The target is the bacterial coenzyme Q-binding protein COQ10 START domain-containing protein.

Target sequence: MSIQGEQEFSTEIAAPVDVCFQVITTFEQYPEWFSAIAAVTVLERYPNGLGKIVEFGMDMMFKRIRYVLEYRYQPPTHLEWRSVDGDIESIAGRYDFQPLSKIKTRATCRQAVSVGFWVPGAVKKLLEQTALKQSVLEFKAAAEAAYAAKASRKSKSA

Starting minibinder: KYSKSFPKFLRSKILKKLSKELDKVEEKIIKELKEQGVSEEKIEKTKKKLKRQRRVIIIIFFLSMIA

A model of the two together, with the target as the first chain:
């Protein structure tokens, strides 16, 4: 049971769909751009190299919250995750990427998180308005930075 | 551009903003209780409950950022 219910946020990302997919599936780099994540270990991979079972660590005060997600994919437009172990009751979510052009993607994230605690309604509203949006905007920034760096390394004057 | 220090700076900024917003919401909750005539004893109990829950709420916020 989600304490927030399912939340959704969409944004346009100035990067090709393949770059978006590459960034979101390169789990080992999450600590470099994703403020929620302190540590990542890919415990198991599919034969194609994509992470199947991924362990995350989030530092909260003087403790590290640990959770493990199982991923499924439809490259390059879809990934989904669900919790299979850790310190939380349940997590389930997905990203869908819609190519808008060769250099622009619409990313939509949907997620439900349950920790088994009641929260005041006003707090729930704050969480609904801000947390998922913050996550997606951090991803957008990372994807756009990765694309800009890639374009700079390969650019030739036309 | 990002570096190893950028996520830590961003996280600190998010926590400060979230803490300020939670303070505002908690103040509103307490004000409404006072307007309803709730005893000062129950108001203090509610304040303590909100402080205990703050750690969990921050955890939920960052868990809600998961991708």
């Amino acid at each position: 049971m989600s304490i927030q219910g399912e939340q959704e946020f969409s944004t346009e990302i100035a990067a090709p769909v393949d770059v978006c997919f590459q960034v979101i599936t390169t789990f080992e780099q999450y600590p470099e751009w994703f403020s929620a994540i302190a540590a990542v270990t890919v415990l198991e991979r599919y034969p194609n190299g994509l992470g199947k079972i991924v362990e995350f660590g989030m530092d909260m005060m003087f403790k590290r919250i640990r959770y493990v997600l199982e991923y499924r994919y439809q490259p390059p437009t879809h990934l989904e995750w669900r919790s299979v172990d850790g310190d939380i009751e349940s997590i389930a979510g997905r990203y869908d990427f819609q190519p808008l052009s060769k250099i622009k993607t619409r990313a939509t994230c949907r997620q439900a998180v349950s920790v088994g605690f009641w929260v005041p309604g006003a707090v729930k509203k704050l969480l609904e308005q801000t947390a998922l949006k913050q996550s997606v905007l951090e991803f957008k920034a990372a994807a756009e930075a990765a694309y800009a760096a890639k374009a700079s390394r390969k650019s030739k004057s036309a | 551009k990002y570096s190893k220090s950028f996520p830590k700076f961003l996280r600190s900024k998010i926590l400060k903003k979230l803490s300020k917003e939670l303070d505002k919401v908690e103040e509103k909750i307490i004000k409404e209780l006072k307007e309803q005539g709730v005893s000062e004893e129950k108001i203090e109990k509610t304040k303590k409950k909100l402080k205990r829950q703050r750690r969990v709420i921050i955890i939920i916020f960052f868990l809600s950022m998961i991708a």

Every structure and every effect on binding described here is computed, and none is measured.

## Variant 1: K49R, I57F

The binder with K49R and I57F should bind the target more avidly than the running best, here the starting design, which cannot be placed on the target reliably. Both edits sit in the binder's second helix. R49 now lies against target W118, and F57 meets target V119, P120, V123 and L127, where a loop runs into a helix. A broad aromatic ring plausibly suits that greasy patch, though the two edits are not separated. Both carry forward.

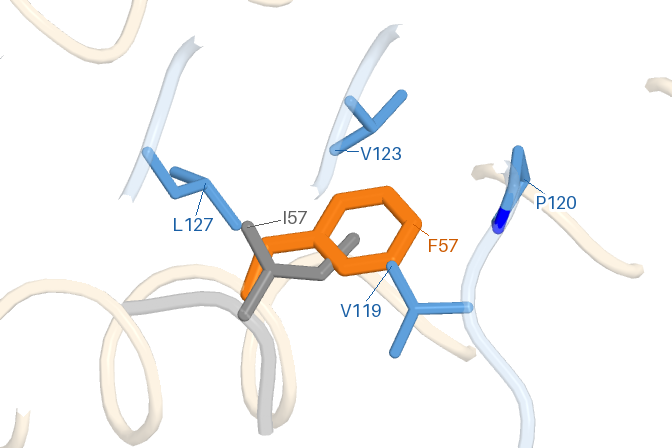
I57F beside target V119, P120, V123 and L127, with the old side chain gray, the new one orange and the target's residues blue. Each close-up shows one of several predicted models, with close polar atoms joined by dashes; the text follows the consensus of the predictions, so the two can differ.

## Variant 2: L10A, A67V

Relative to the running best, L10A and A67V make a roughly equivalent binder in the model. In the first helix, A10 gives up leucine's contact with target S35, and binder R11 loses its hydrogen bond to that residue's backbone. At the C-terminus, V67 keeps alanine's contacts with target F34, W81 and Y95 and adds I24 and Y30. The loss and gain may cancel, or neither may matter much. Neither edit is kept.

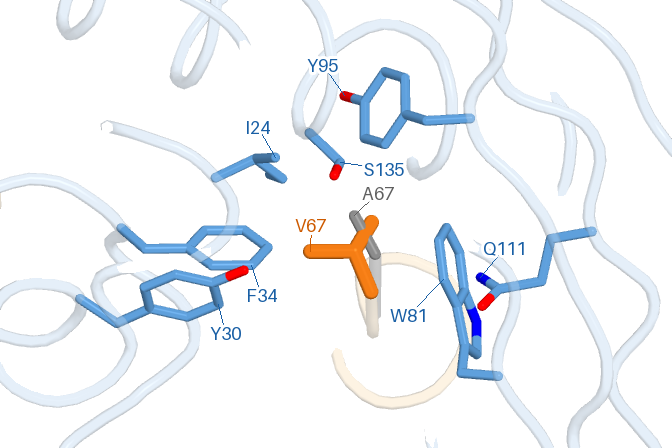
A67V among target I24, Y30, F34, W81 and Y95.

## Variant 3: L10A, R11L, I14A, I59Q

Introducing L10A, R11L, I14A and I59Q decreases the predicted affinity, and the binder no longer settles into a reliable position. Leucine cannot make R11's hydrogen bonds to the backbone of target S35 and D59, and alanine has less reach than I14, which touched target Q134. Q59 puts a polar amide where isoleucine met target M60, F62, K63 and I65. L10A was tolerated in variant 2, so the other edits are likelier culprits. All are dropped.

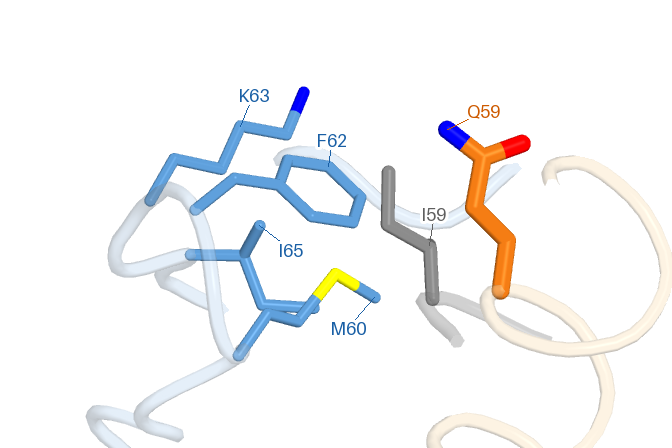
I59Q beside target M60, F62, K63 and I65.

## Variant 4: S64K, A67P

The binder with S64K and A67P should bind more avidly than the running best. At the end of the second helix, K64 retains serine's backbone hydrogen bond to target Q111 and its contact with E128, and adds a hydrogen bond to the backbone of target V113. P67 sits against target Y30 and F34, trading alanine's backbone bond to Y71 for one to W81. Binder L63 also gains target V115, while F57 lets go of L127. Lysine's reach and proline's rigid ring could both help anchor the tail, and both are kept.

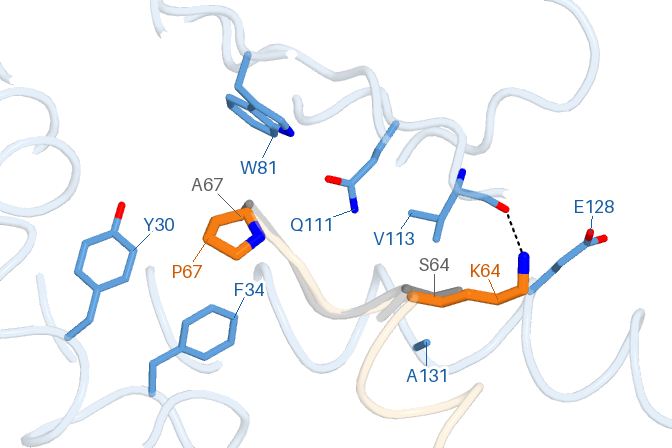
A67P and S64K with target Y30, F34, W81, Q111, V113 and E128.

## Variant 5: Y2R, S3Y, E21M, I66Y

Relative to the running best, Y2R, S3Y, E21M and I66Y make a far poorer predicted binder, with no dependable docking arrangement. Before the edits, binder Y2 touches target A145, S3 has no lasting partner, E21 rests on target L126, and I66 lies against target Y67 and I91. Tyrosine may be too bulky at 66, or arginine a poor substitute for the ring at 2, but the blame cannot be assigned. None is kept.

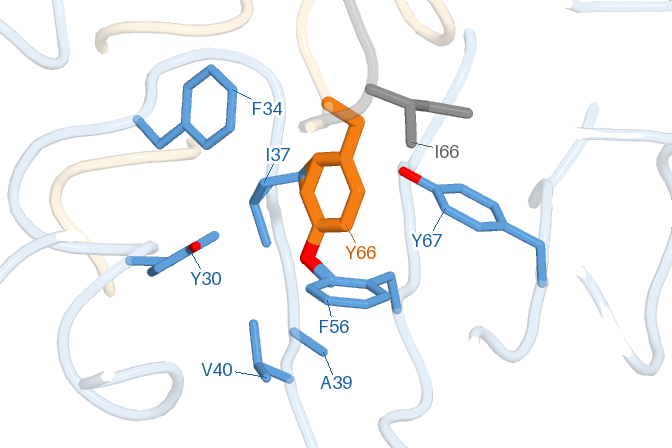
I66Y near target Y30, F34, I37, F56 and Y67.

## Variant 6: I14G, L22D

Introducing I14G and L22D sharply decreases the computed affinity and leaves the binder's placement uncertain. Both positions lie in the first helix, where I14 touched target Q134 and L22 touched target L126. Glycine removes a side chain and tends to loosen a helix, while aspartate brings a charge to a hydrocarbon contact. Either could explain the loss, and both are discarded.

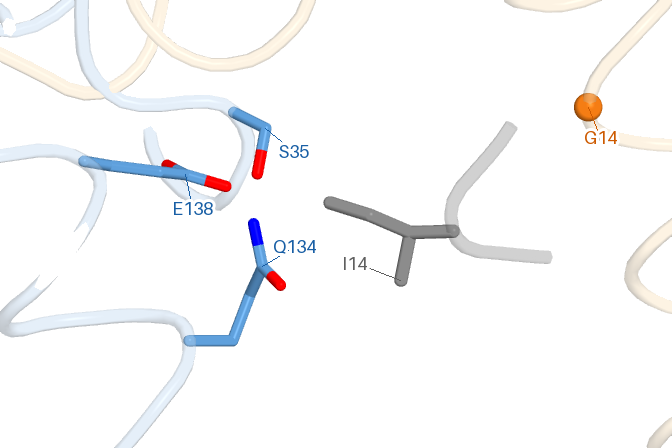
I14G near target S35, Q134 and E138, with the variant laid onto the earlier design's pose.

## Variant 7: I59L

The binder with I59L should bind about as avidly as the running best. This second-helix residue keeps its contact with target M60 and adds I65, while binder P67 loses its backbone hydrogen bond to target W81. Leucine and isoleucine match in size and greasiness, which is probably what this site cares about. The edit is not taken up.

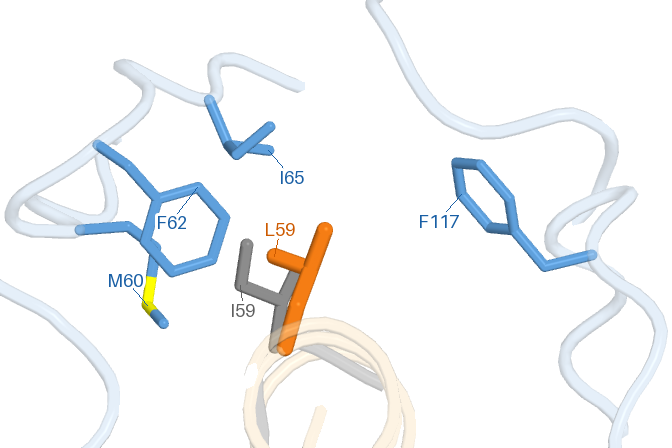
I59L beside target M60, F62, I65 and F117.

## Variant 8: F61Y, I66Q

Relative to the running best, F61Y and I66Q make a better predicted binder. Y61 lies along target helix residues L127, T130 and A131, just as phenylalanine did. In the tail, Q66 preserves isoleucine's contacts with target Y67 and I91 and its backbone bond to Q111, and adds a hydrogen bond to Y67. Binder I59 and L63 also pick up target F62 and Y67, respectively. An amide pairing with a tyrosine is an appealing explanation, but I66Q is not tested alone. Both edits carry forward.

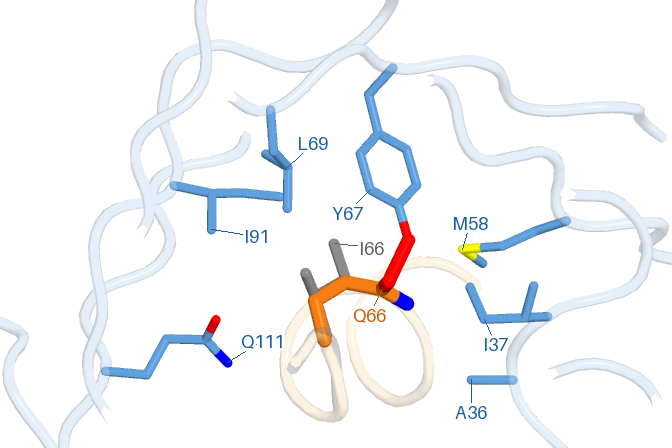
I66Q among target M58, Y67, L69, I91 and Q111.

## Variant 9: K1E, R11E, I14V, I29T

Introducing K1E, R11E, I14V and I29T greatly decreases the predicted affinity, and no trustworthy complex emerges. Binder K1 had no lasting partner, but R11 donated hydrogen bonds to the backbone of target S35 and D59, which glutamate cannot do. V14 shortens the side chain facing target Q134, and T29 adds a hydroxyl where isoleucine met target A122. Valine and threonine are also weak helix formers, so the first helix may suffer in several ways. All are dropped.

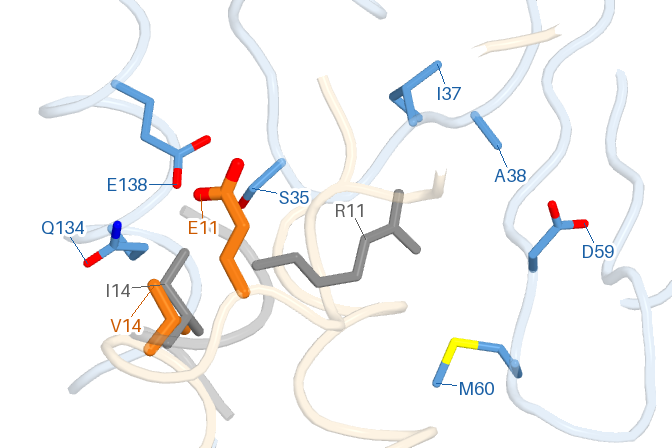
R11E and I14V near target S35, D59, Q134 and E138.

## Variant 10: K4S, L22M

The binder with K4S and L22M should bind far less avidly than the running best, and its position on the target becomes unreliable. Binder K4 made no persistent contact, and L22 rested on target L126. Methionine is still hydrophobic, so leucine's branched shape may matter at 22, although serine could also weaken the start of the helix. The contacts do not account for so large a loss. Neither edit stays.

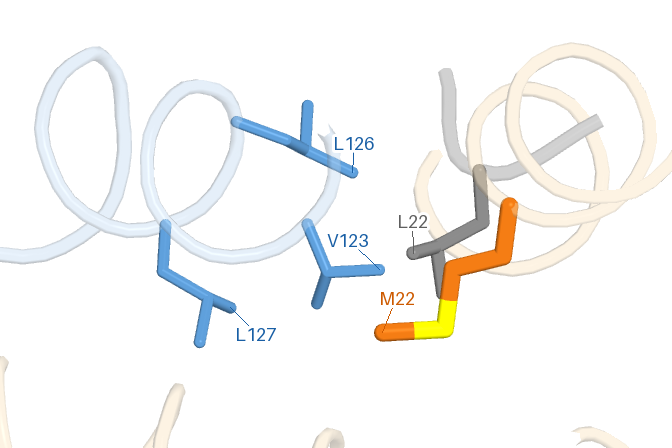
L22M beside target V123, L126 and L127.

## Variant 11: I59L

Relative to the running best, which now includes Y61 and Q66, I59L makes an equivalent predicted binder. Isoleucine touches target F62 and I65, whereas leucine touches M60 and I65. Exchanging one nonpolar neighbor for another seems to be an even trade, and I59 stays.

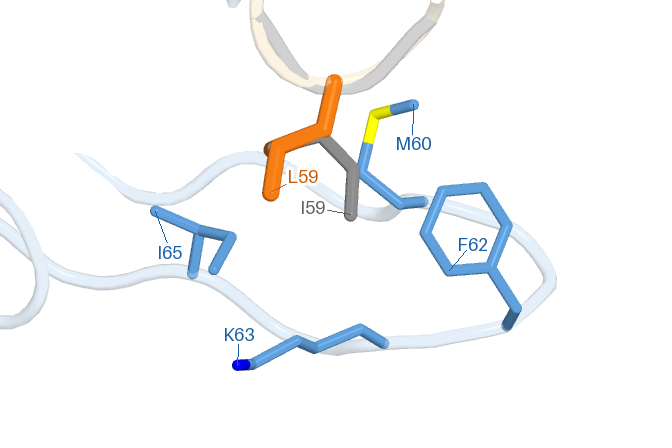
I59L beside target M60, F62, K63 and I65.

## Variant 12: Q53S

Introducing Q53S increases the predicted affinity. In the second helix, glutamine only grazed target W118 and P120, whereas serine sits against F117 and W118. Binder L50 also gains target W118, I29 gains P120 and L22 gains V123, although Q66 loses I91. The smaller side chain probably lets both helices close in around this target loop. As the only edit, Q53S earns the credit, and it carries forward.

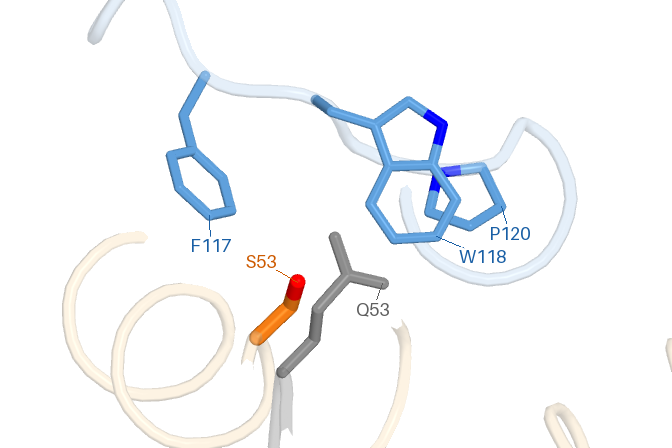
Q53S beside target F117, W118 and P120.

## Variant 13: L10I, S53T, R55G, F57N

The binder with L10I, S53T, R55G and F57N should bind far less avidly than the running best. Binder F57 covered target F117 through P120 as well as V123, but the small, polar N57 reaches only V123. T53 loses target F117 and merely brushes W118. G55 hardly meets target F62, where arginine rested, and I10 has only a faint hold on target S35 and E138. Losing the ring looks most costly, but all four sites weaken together. None of the edits is kept.

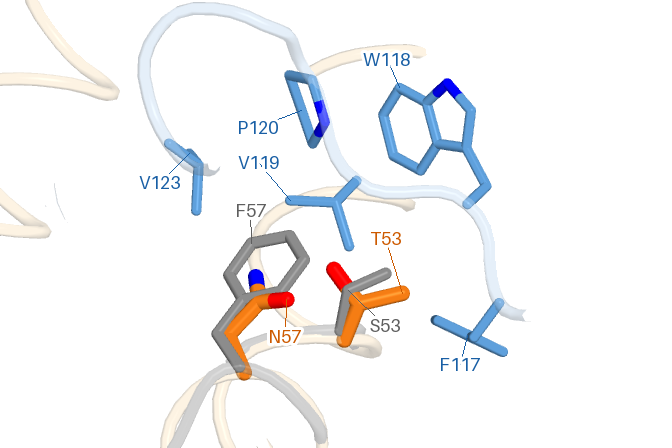
F57N and S53T against target F117, W118, V119, P120 and V123.

## Variant 14: I59L

Relative to the running best, now carrying S53, I59L again makes an equivalent binder in the model. Leucine keeps target M60 and I65 and gives up F62, which suggests that this last contact is dispensable. The running best is unchanged.

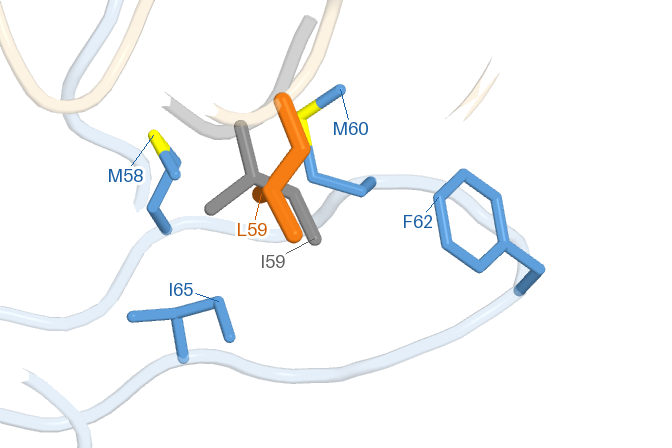
I59L beside target M58, M60, F62 and I65.

## Variant 15: P7S, V56N, I59L, I60L

Introducing P7S, V56N, I59L and I60L increases the computed affinity. In the first helix, P7 touched target E32 and W33. S7 keeps E32 and hydrogen-bonds to the backbone of target P31 and F34, as proline, lacking a donor, cannot. Nearby, binder Y2 gains hydrogen bonds to the backbone of target A141 and A142.

In the second helix, L60 keeps isoleucine's contacts with target V115 and L127 and extends to V113, F117 and V119. N56 touches target F117 as valine did, while binder S53 loses that contact. L59 again gives up target F62, and since it was neutral alone, S7 and L60 are the likelier contributors. All four edits carry forward.

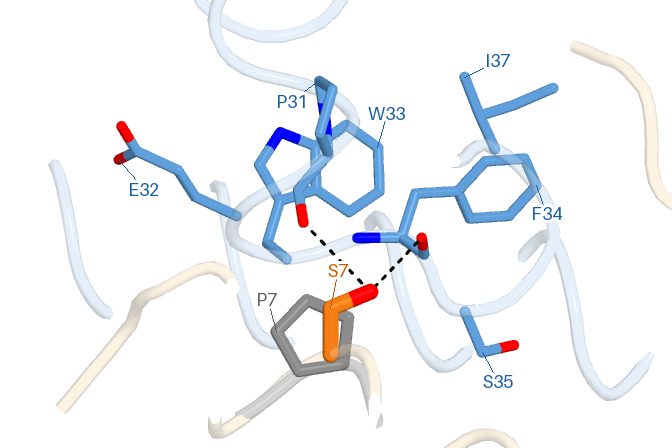
P7S beside target P31, E32, W33 and F34.

## Variant 16: L22F, N56V, K64R, P67F

The binder with L22F, N56V, K64R and P67F should bind far less avidly than the running best. F67 adds target W33, W81, S135 and F139 to proline's partners, and R64 turns from target L127 and A131 to hydrogen-bond with Q7. V56 keeps target F117, and binder F57 gains L126 and L127. The first helix, however, loses ground: F22 and E21 leave target L126, V25 leaves V123, and I29 leaves P120. The bulkier residues may wedge that helix away, so extra contacts need not mean a better fit. All four are dropped.

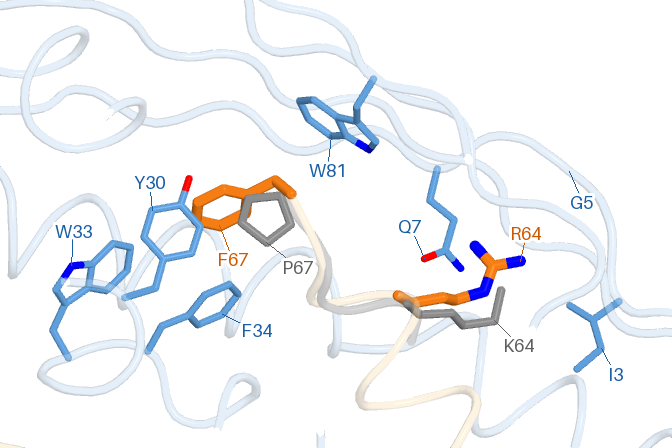
P67F and K64R near target Q7, Y30, W33, F34 and W81.

## Variant 17: F57L

Relative to the running best, F57L makes a far poorer predicted binder. Leucine still touches target V119, P120 and V123 but no longer reaches W118. Binder I29 also loses target P120, L59 loses M60, and Y2 loses its hydrogen bond to A142. This lone edit suggests that greasiness is not enough at 57, and that the broad ring helps seat the whole binder, in keeping with variants 1 and 13. F57 stays.

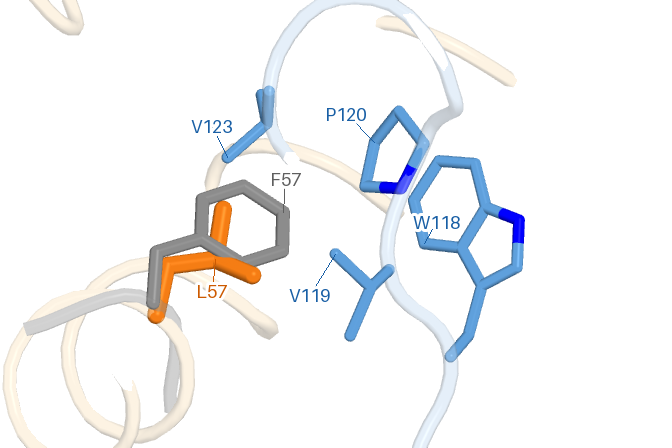
F57L against target W118, V119, P120 and V123.

## Variant 18: I14L, E21Q

Introducing I14L and E21Q leaves the predicted affinity about the same. In the first helix, L14 touches target Q134 and Q21 touches target L126, as their predecessors did. Both edits preserve size, and the charge at 21 appears unimportant. They are not carried forward.

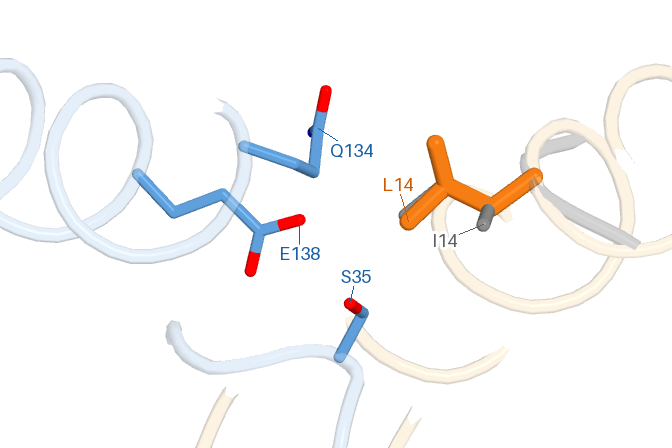
I14L near target S35, Q134 and E138.

## Variant 19: R55P

The binder with R55P should bind about as avidly as the running best. Arginine lay against target F62, whereas proline only skims M60. Proline usually strains a helix, and the contacts do not explain why it is tolerated here, but the arginine's contact seems to add little. The edit is not kept.

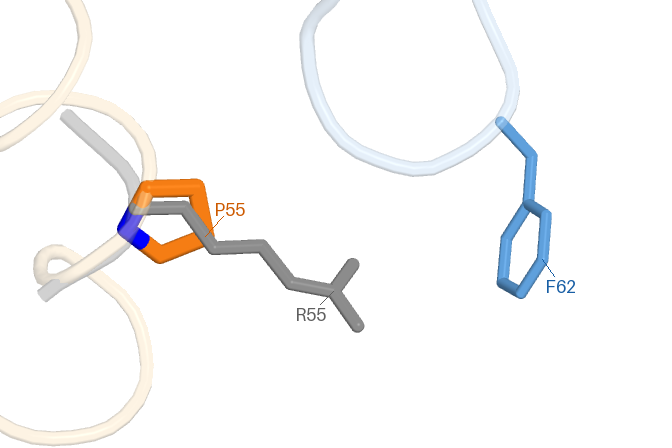
R55P near target F62.

## What this target favors

The best design overall is variant 15, which carries P7S, K49R, Q53S, V56N, I57F, I59L, I60L, F61Y, S64K, I66Q and A67P. It is predicted to bind far better than the start, with a confidently modelled interface.

Final sequence: KYSKSFSKFLRSKILKKLSKELDKVEEKIIKELKEQGVSEEKIEKTKKRLKRSRRNFILLYFLKMQP

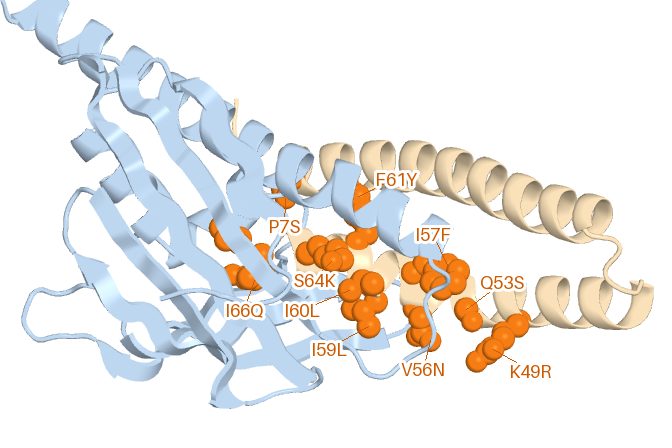
The whole final complex, with the target pale blue, the binder pale orange and side chains that differ from the start as orange spheres.

The predictions favor a close fit around the target's F117 to P120 loop and the helix that follows. The clearest preferences are phenylalanine at binder position 57 and a small serine at 53. Binder L60 and Y61 extend this nonpolar surface, and L22, V25 and I29 cover it from the first helix. Position 59 takes isoleucine or leucine against target M60 and I65, as position 14 does against Q134.

At the ends, the predictions favor hydrogen bonding and compact packing, though this evidence comes from combined edits. Binder Y2 and S7 bond to the target's backbone, K64 holds target Q111, Q66 bonds to target Y67 and Y71, and P67 nestles among target Y30, F34 and Y95.

Above all, the predictions argue against giving up the ring at 57. With less certainty, they disfavor replacing L22 or R11, shrinking residue 14, making 59 polar, and putting large aromatics at 66 or 67, since each appears only in variants predicted to bind worse.